# Mutating a minibinder against a Nippostrongylus C-type lectin domain

The target is a C-type lectin domain-containing protein from Nippostrongylus brasiliensis.

Target sequence: MLPRIISVLCFAGIFVTSYPESGETYKHCSHGWTLIGDFCYYFENTALRFEVAELMCIEKQSTIFVPTSVKEWDEVMARSKLNVLTWIGLKQIDELREPLWKHPGGISVDKLNWVNPIPLYPEHNGWSVSTECAAHFNSVAVRHVFFYHCDSMLFSICKKKPTMLPKKQAMIDESDL

Starting binder, 63 residues: MSEEREEAIAEFERLLSELESADSPEDFQKNFIKIVDFFLDNPDQQGDEEIEELFEEYEKKSR

Here is the predicted structure of the unmutated complex.
């Protein structure tokens, strides 16, 4: 009896149930990287001078951390070690120009928790011709941003986009026959 | 408790007192940099629980 009723294929309600995958995906970070929001972050545990930290991130096919929102800043910096110093991807080359993020899309610089909260003059936050690199001091109560010597050995954070992987899709079981 | 750790904590308390007494943005930044220099000169104190508590108490008073 039978199912050469391939008319089985004509059962009411048996349509081709292979829907295209719904486009559902999940964000995946490489081993050693941490997913925070929409990006992957690598918290380098070796203290490095700024230029070396930047090159290390480039070698990992990523960029030195440049926050694109206050929410991202807060979430990422809360994951760094307490009472330690971390480079951020910001430099100010001279007092006549605004500080520059090392990569596009950085938040407005005045939204950072500068040591002096109204940074009209960069020297009030430690800038000089020998202290051009921006660093962060991570404390429990206060997070401070300031300029410091680029050759100092500080921790650093790399940022990259996650890999978008498809979710496994369950197949409909037709074994009720 | 090590003698080195006790000396580092005493120095850190002194630096916090200087930071609290700063009267201008320039003096505050100068005194803040001394704290940065302290952590770079004393890497064993990074993540120290007592140092962290002292800093939290300072932050509460600075409001």

The site on the target combines strand residues (Asn83, Val84, Leu85, Phe137, His144, Phe146, Tyr148) with loop residues (Leu82, Val115, Asn116, Asn125, Gly126, Ser139 to Val142, Leu154). The starting binder covers it with helix 2, helix 3 and the loop between them. Throughout, residues numbered 63 or below are the binder's, and all higher numbers are the target's.

All structures and binding effects described here are computational predictions, not measurements. Each step is built on, and compared with, the best design so far, called the working design.

## Step 1: Asp37Leu + Leu40Gln + Glu52Gln

Predicted binding is weaker with these mutations. In the starting design, Asp37 on helix 2 hydrogen bonds to target Tyr148, Leu40 lies against Leu85 and Tyr148, and Glu52 on helix 3 only grazes the target. The variant cannot be placed reliably, so its contacts are unknown. Leucine cannot make the aspartate's hydrogen bond, but the loss cannot be assigned to any one mutation. The starting design stays.

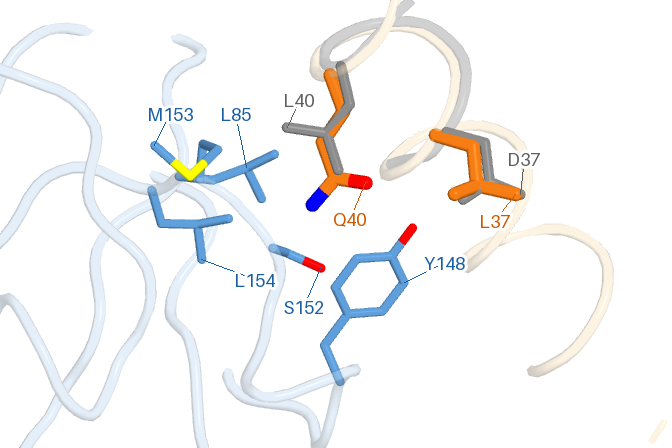
Leu40Gln and Asp37Leu, laid onto the earlier pose near target Leu85, Tyr148 and Leu154, with old side chains gray, new ones orange and target residues blue. These views use one predicted model apiece and draw its polar contacts as dashes; a bond that most other predictions lack is treated as absent in the text.

## Step 2: Glu52Asn

This mutation is computed to be strongly favorable. Where the glutamate merely brushed target Leu82, Asn83 and Val140, the asparagine hydrogen bonds to Asn83 and rests against Val140. Binder Gln46 also gains packing and a backbone hydrogen bond with Asn83, and Phe55 reaches Ala141. A short, neutral amide probably suits this spot because it can pair with the target's own amide at close range. Glu52Asn enters the working design.

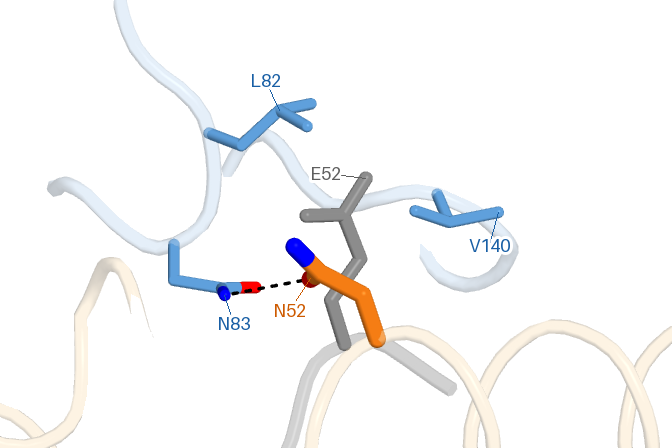
Glu52Asn beside target Leu82, Asn83 and Val140.

## Step 3: Gln29Lys

Computed binding goes down sharply. Gln29, on helix 2, lies along the target loop of His124, Asn125 and Gly126; the lysine leaves that loop for Val115. Other helix 2 contacts rearrange: Pro25 loses His124, Ile35 loses Phe137, and Val36 trades Tyr148 for Phe137. A neutral amide may fit this polar loop better than a long, charged side chain. Gln29 is retained.

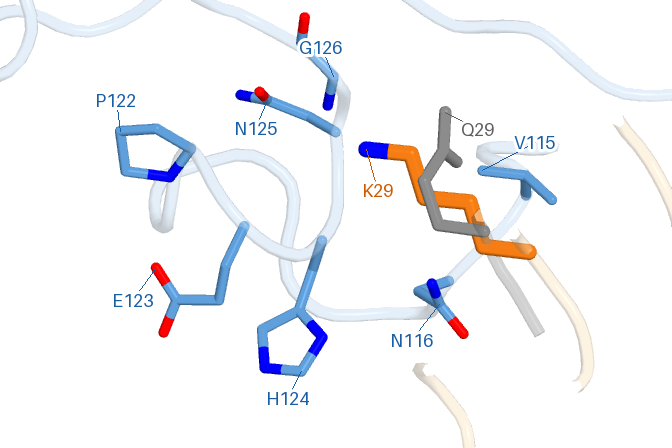
Gln29Lys with target Val115, Asn116 and the stretch from Pro122 to Gly126.

## Step 4: Leu40Tyr

With tyrosine here, predicted binding is much weaker. Leu40, on helix 2, sits against target Leu85, Tyr148 and Leu154, whereas Tyr40 finds no lasting contact. The binder shifts, separating Ile35 from Phe137, Val36 from Tyr148 and Gln46 from Asn83. The likely problem is a rigid ring too bulky for the space the leucine occupies. The mutation is dropped.

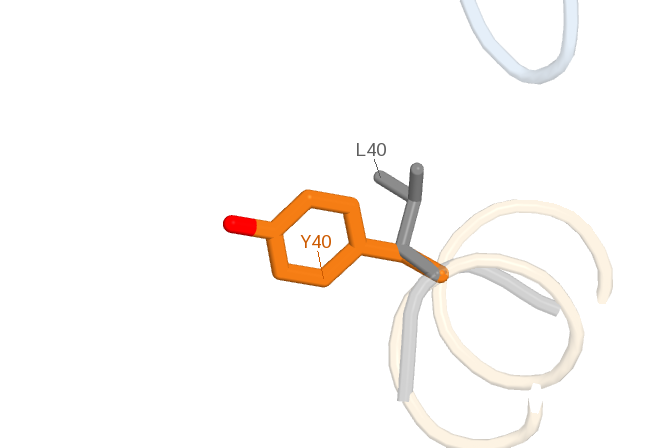
Leu40Tyr, with the old binder laid onto the new pose and no target residue near enough to draw.

## Step 5: Glu59Leu

The substitution is computed to be highly unfavorable. On helix 3, Glu59 touches target Ala141. Leucine keeps that contact and adds Val142, while binder Arg63 gains a hydrogen bond to the Ala141 backbone. However, Phe32 loses Val142, Phe55 loses Ala141, and Gln46 stops packing against Asn83. The leucine may compete with the binder's aromatic rings for the same loop, so an added hydrophobic contact need not be a net gain. Glu59 stays.

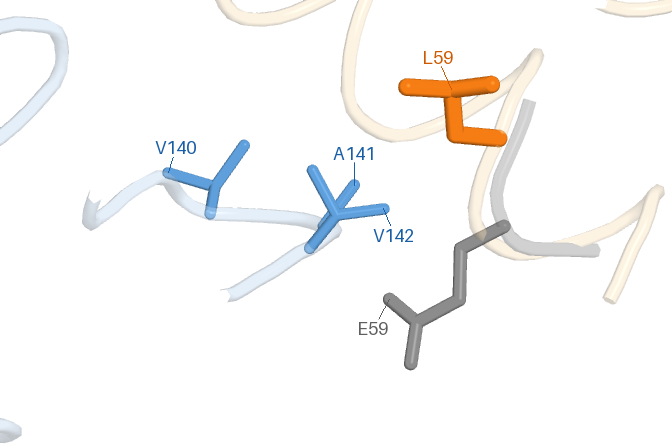
Glu59Leu next to target Val140, Ala141 and Val142.

## Step 6: Phe39Tyr + Asn52Gln + Phe55Met

Together these send computed binding far down. Tyr39 on helix 2 keeps the phenylalanine's contacts with target Asn83 and Phe137. On helix 3, Gln52, one carbon longer than asparagine, loses both the Asn83 hydrogen bond and the Val140 contact. Phe55 spans Phe137, Ser139, Ala141 and Val142, but methionine holds only Phe137. Binder Phe32 and Tyr58 also lose Val142. The thinner helix 3 interface is a plausible cause, though no mutation is isolated. None is kept.

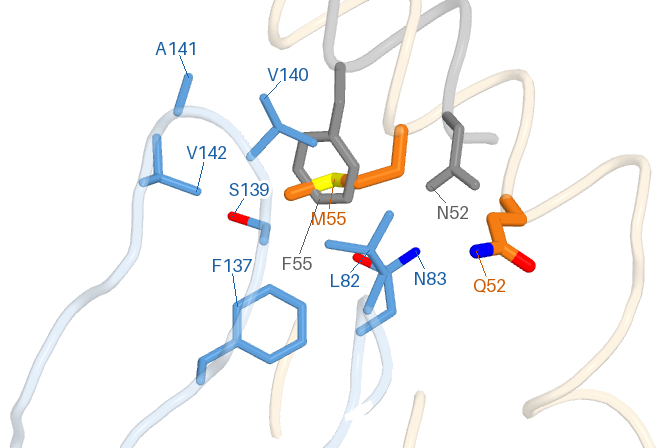
Phe55Met and Asn52Gln with target Asn83, Phe137 and Ser139 to Val142.

## Step 7: Phe28Tyr + Ile33Phe + Leu40Gln

Predicted binding is stronger with this set, all on helix 2. Tyr28 keeps the contact with target Val115 and adds packing and a hydrogen bond with His144, something its new hydroxyl is suited to. Ile33 touched Phe146 and Tyr148; Phe33 stays on Phe146 and lays its broader ring against Asn125 and Gly126. Gln40 retains only Leu85. Binder Pro25 loses its backbone hydrogen bond to Asn116, and both Pro25 and Gln29 leave His124.

The new aromatic contacts may outweigh these losses, but the credit belongs to the set. Leu40Gln also appeared in step 1, so its own effect is unresolved. All three mutations join Glu52Asn in the working design.

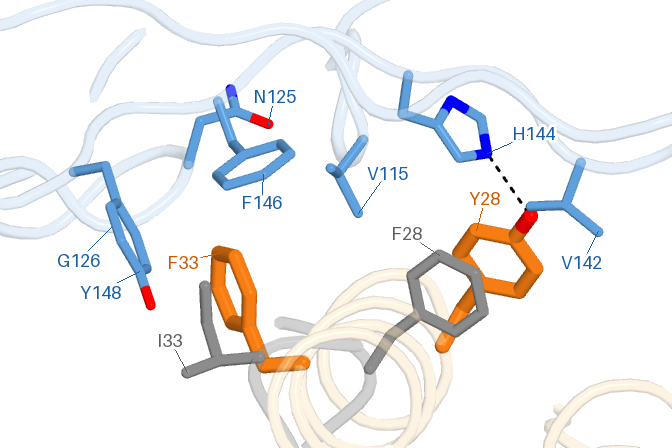
Phe28Tyr and Ile33Phe among target Val115, Asn125, Gly126, His144 and Phe146.

## Step 8: Ile35Leu

Computed binding is essentially unchanged. Ile35, on helix 2, now only skims target Phe137, and leucine makes no persistent contact. Elsewhere, Gln29 gains a hydrogen bond to the Glu123 backbone and Phe55 loses Val140. The position seems too peripheral for a swap between similar hydrophobic side chains to matter. The working design keeps Ile35.

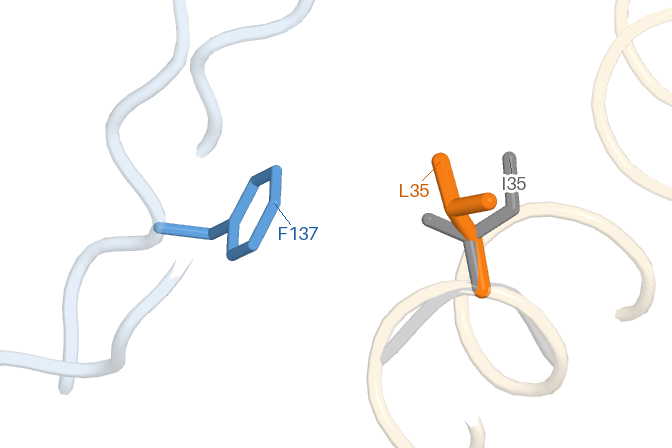
Ile35Leu near target Phe137.

## Step 9: Gln46Arg

This mutation is computed to be about neutral. In the binder's loop, arginine reproduces the glutamine's backbone hydrogen bond to target Asn83 and its packing against Asn83 and Val84. Binder Gln29 picks up a contact with Asn125. The tolerance makes sense if position 46 works through its main chain and a flexible aliphatic stem, which both residues offer. Gln46 remains.

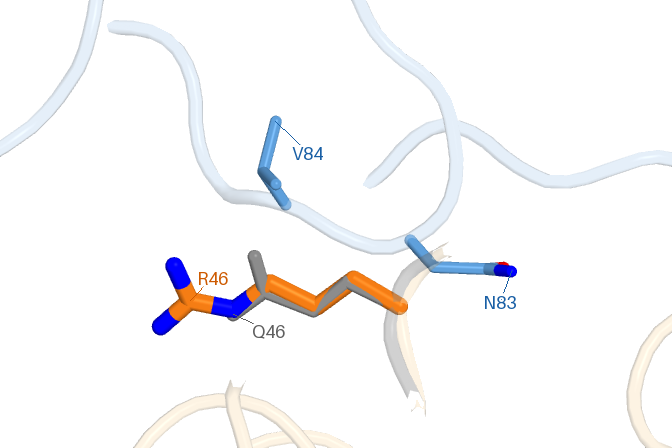
Gln46Arg against target Asn83 and Val84.

## Step 10: Pro25Leu + Phe39Leu + Phe55Glu

Predicted binding is far weaker for this combination. On helix 2, Leu25 settles against target Asn116, which proline scarcely reached, and Leu39 keeps Phe137 while exchanging Asn83 for Leu85. Glu55 hydrogen bonds to Asn83, Ser139 and the backbone of Val140 and Ala141, but gives up the ring's packing on Phe137, Ala141 and Val142. Binder Gln46 also loses its hydrogen bond to Asn83. Burying a carboxylate costs it its water, so the new bonds may not repay the lost hydrophobic cover. The set is discarded.

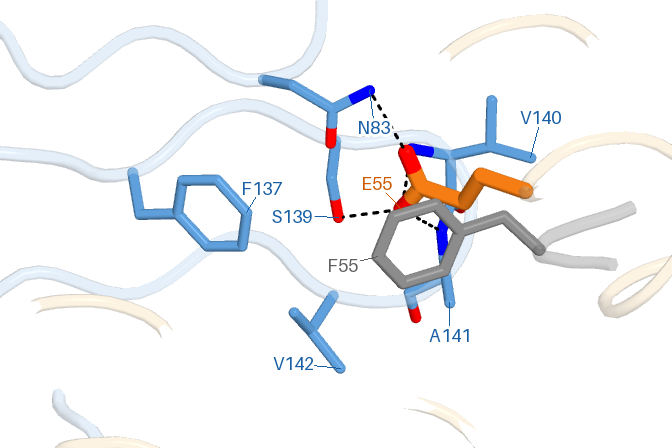
Phe55Glu with target Asn83, Phe137 and Ser139 to Val142.

## Step 11: Gln40Ala + Phe55Glu + Glu59Lys

The trio is computed to be unfavorable. Alanine at 40 is too short to keep the contact with target Leu85. Glu55 hydrogen bonds to Ser139 and touches Val140 and Ala141, again leaving Phe137 and Val142. Lys59 loses Ala141 and only grazes Val140. Binder Asn52 loses its hydrogen bond to Asn83, and Leu19 and Tyr58 come off Val142. As in step 10, removing the ring at 55 is a suspect, though an unproven one. The working design is unchanged.

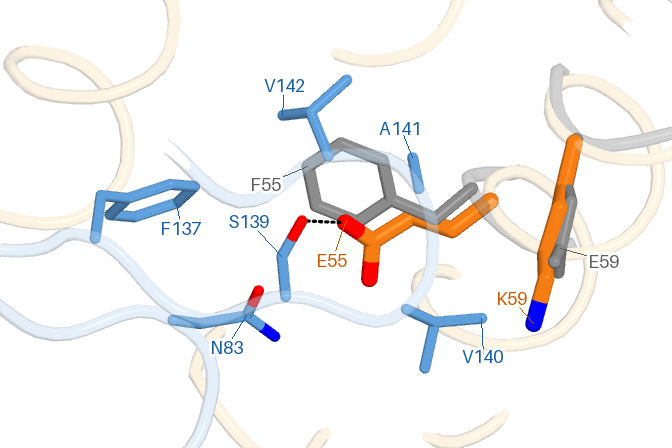
Phe55Glu and Glu59Lys near target Phe137 and Ser139 to Val142.

## Step 12: Tyr28His + Phe32Leu + Phe33Tyr

Computed binding goes down. On helix 2, His28 keeps neither of the tyrosine's partners, target Val115 and His144. Phe32 sits among Val115, Phe137, Val142, His144 and Phe146, and the smaller leucine loses Phe137 and His144. Tyr33 keeps the old packing, adds Tyr148, and hydrogen bonds to the backbone of Asn125 and Phe147. Binder Asp37 and Gln40 gain hydrogen bonds too, to Tyr148 and the Met153 backbone. These polar gains apparently fail to offset the reduced packing at the center of the site. Nothing is carried forward.

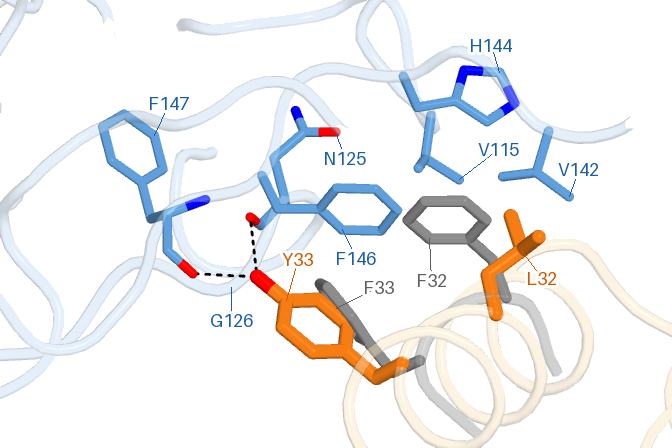
Phe32Leu and Phe33Tyr with target Val115, Asn125, His144, Phe146 and Phe147.

## Step 13: Phe33Gln + Phe39His + Gln46Lys

Here predicted binding is much weaker, and no dependable pose emerges. In the working design, Phe33 covers target Asn125, Gly126 and Phe146, Phe39 covers Asn83 and Phe137, and Gln46 lies on Asn83 and Val84. Since position 46 tolerated arginine, making both helix 2 phenylalanines polar seems the likelier cause, but there are no new contacts to check this against. The mutations are set aside.

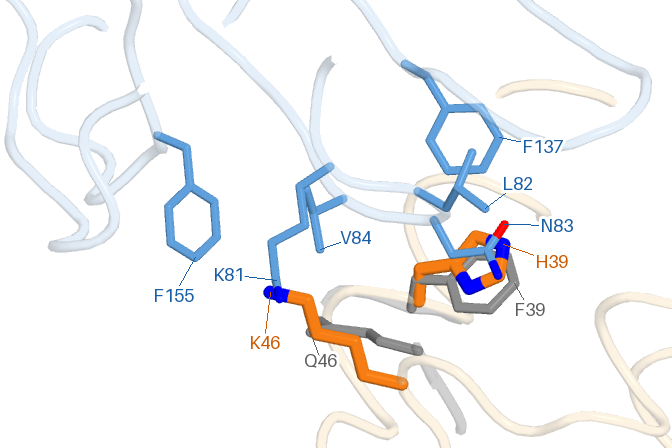
Gln46Lys and Phe39His, laid onto the earlier pose near target Asn83, Val84 and Phe137.

## Step 14: Phe32Met + Phe39Lys + Glu59Arg

These mutations are computed to be very unfavorable, and the variant's position on the target is uncertain. They remove both helix 2 rings that meet target Phe137, and replace the glutamate beside Ala141 with a positive charge. Flexible methionine and charged lysine are probably poor substitutes for flat rings on this hydrophobic surface, although the individual effects are unknown. The working design stands.

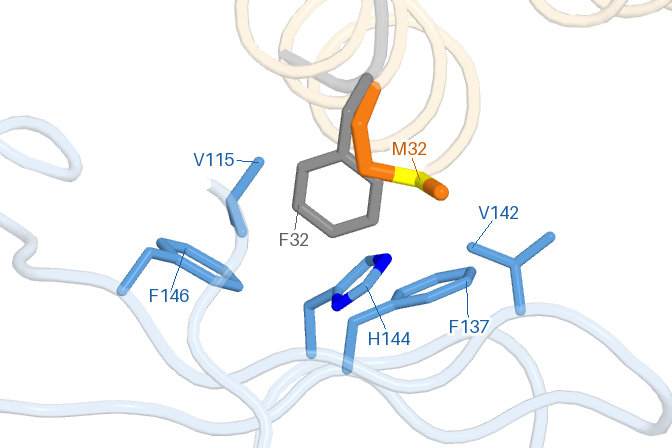
Phe32Met, laid onto the earlier pose among target Val115, Phe137, Val142, His144 and Phe146.

## Step 15: Phe32Tyr + Tyr58His + Glu59Gln

Computed binding goes down steeply, again without a trustworthy pose. Tyrosine adds a hydroxyl to the enclosed ring at 32, where there may be no room or partner for it. On helix 3, the other mutations alter the residues that touch target Val142 (Tyr58) and Ala141 (Glu59). With no reliable new contacts, the cause stays open. None is adopted.

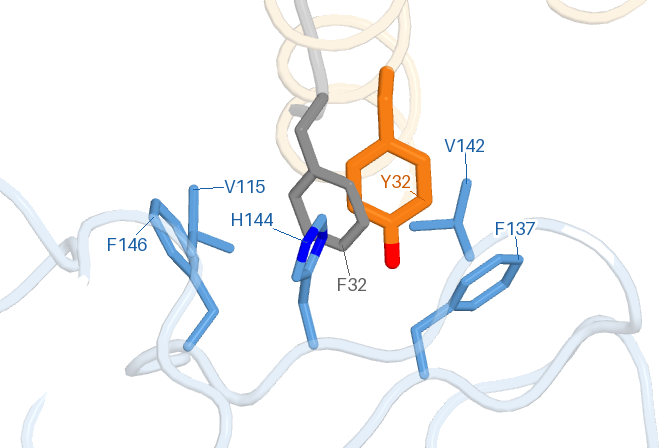
Phe32Tyr with target Val115, Phe137, Val142, His144 and Phe146.

## Step 16: Tyr28Trp + Gln40Asp + Glu59Phe

Predicted binding is considerably weaker. Trp28 touches target Val115 and Phe146 but loses the packing and hydrogen bond with His144, and Asp40 lets go of Leu85. Phe59 moves from Ala141 to Val115, Val142 and His144, surface that Phe32 covers in the working design. The pose shifts, with binder Gln29 and Phe32 losing Val115. The larger rings may crowd out existing packing, echoing step 5. The set is not kept.

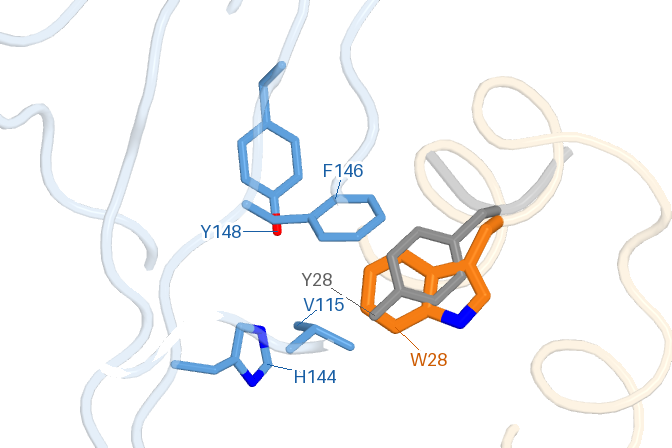
Tyr28Trp, with the old binder laid onto the new pose, near target Val115, His144, Phe146 and Tyr148.

## Step 17: Gln46His

The mutation is computed to be unfavorable. Histidine preserves this loop position's backbone hydrogen bond to target Asn83 and its contact with Val84, but no longer packs against Asn83. Its short, rigid ring may follow the target's surface less well than the flexible stems of glutamine and arginine. Gln46 is kept.

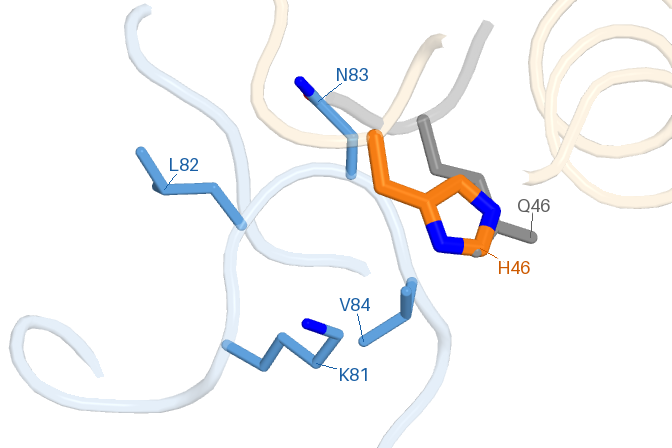
Gln46His beside target Lys81 to Val84.

## Step 18: Tyr28Ile + Gln40Glu + Phe55Lys

Computed binding goes down by a wide margin. Ile28 touches target Val115 and Asn116 but loses His144, and Glu40 leaves Leu85, only brushing Tyr148. Of the broad patch under Phe55, lysine retains just Val140. The binder shifts, and Gln46 loses Val84 and its hydrogen bond to Asn83. Removing aromatic support from both helices probably contributes. These mutations are dropped.

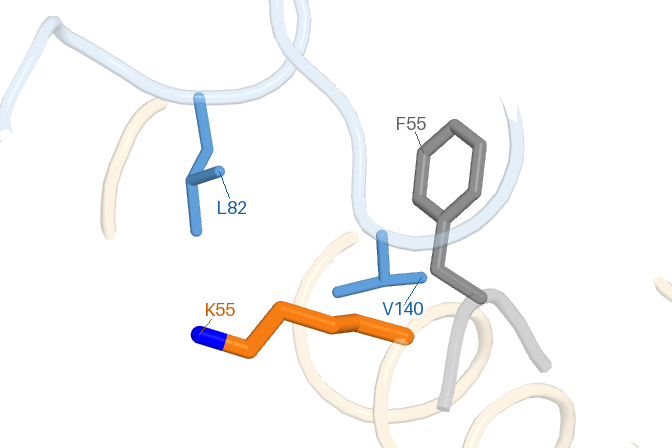
Phe55Lys, with the old binder laid onto the new pose, near target Leu82 and Val140.

## The resulting design

The best design is the one from step 7, carrying Phe28Tyr + Ile33Phe + Leu40Gln + Glu52Asn. Its predicted binding is much stronger than that of the starting design, and its interface is modelled with confidence.

Final sequence: MSEEREEAIAEFERLLSELESADSPEDYQKNFFKIVDFFQDNPDQQGDEEINELFEEYEKKSR

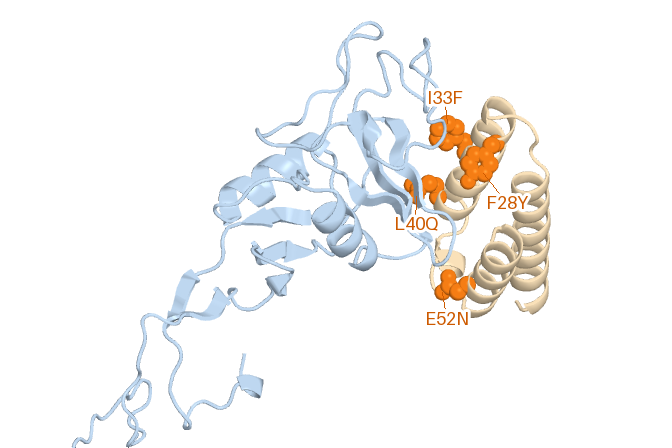
The whole final complex, with the target pale blue, the binder pale orange and side chains that differ from the start as orange spheres.

## What the predictions favor

The predictions favor an aromatic core over the target's Val115, Phe137, Val142, His144 and Phe146. Binder Phe32 occupies its center, Phe39 covers Asn83 and Phe137, and Phe55 spans Phe137 and the loop from Ser139 to Val142. Every variant replacing one of these rings has weaker predicted binding, though each carries other mutations too. Binder Val36 adds packing on Leu85 and Phe146, as do Leu19 and Tyr58 on Val142. Tyr28, hydrogen bonded to His144, and Phe33, against Asn125, Gly126 and Phe146, extend the core and are favored as a set with Gln40.

At the edge, target Asn83 is best served by a short, neutral amide: Asn52 is the clearest single computed gain. Position 46 also holds Asn83 and suits a long, flexible side chain, glutamine or arginine rather than histidine. Position 35 accepts isoleucine or leucine.

The predictions argue against lysine at 29, tyrosine at 40 and leucine in place of Glu59, each strongly unfavorable alone. Less directly, they argue against charged residues at 55, and against trading aromatic packing for extra hydrogen bonds.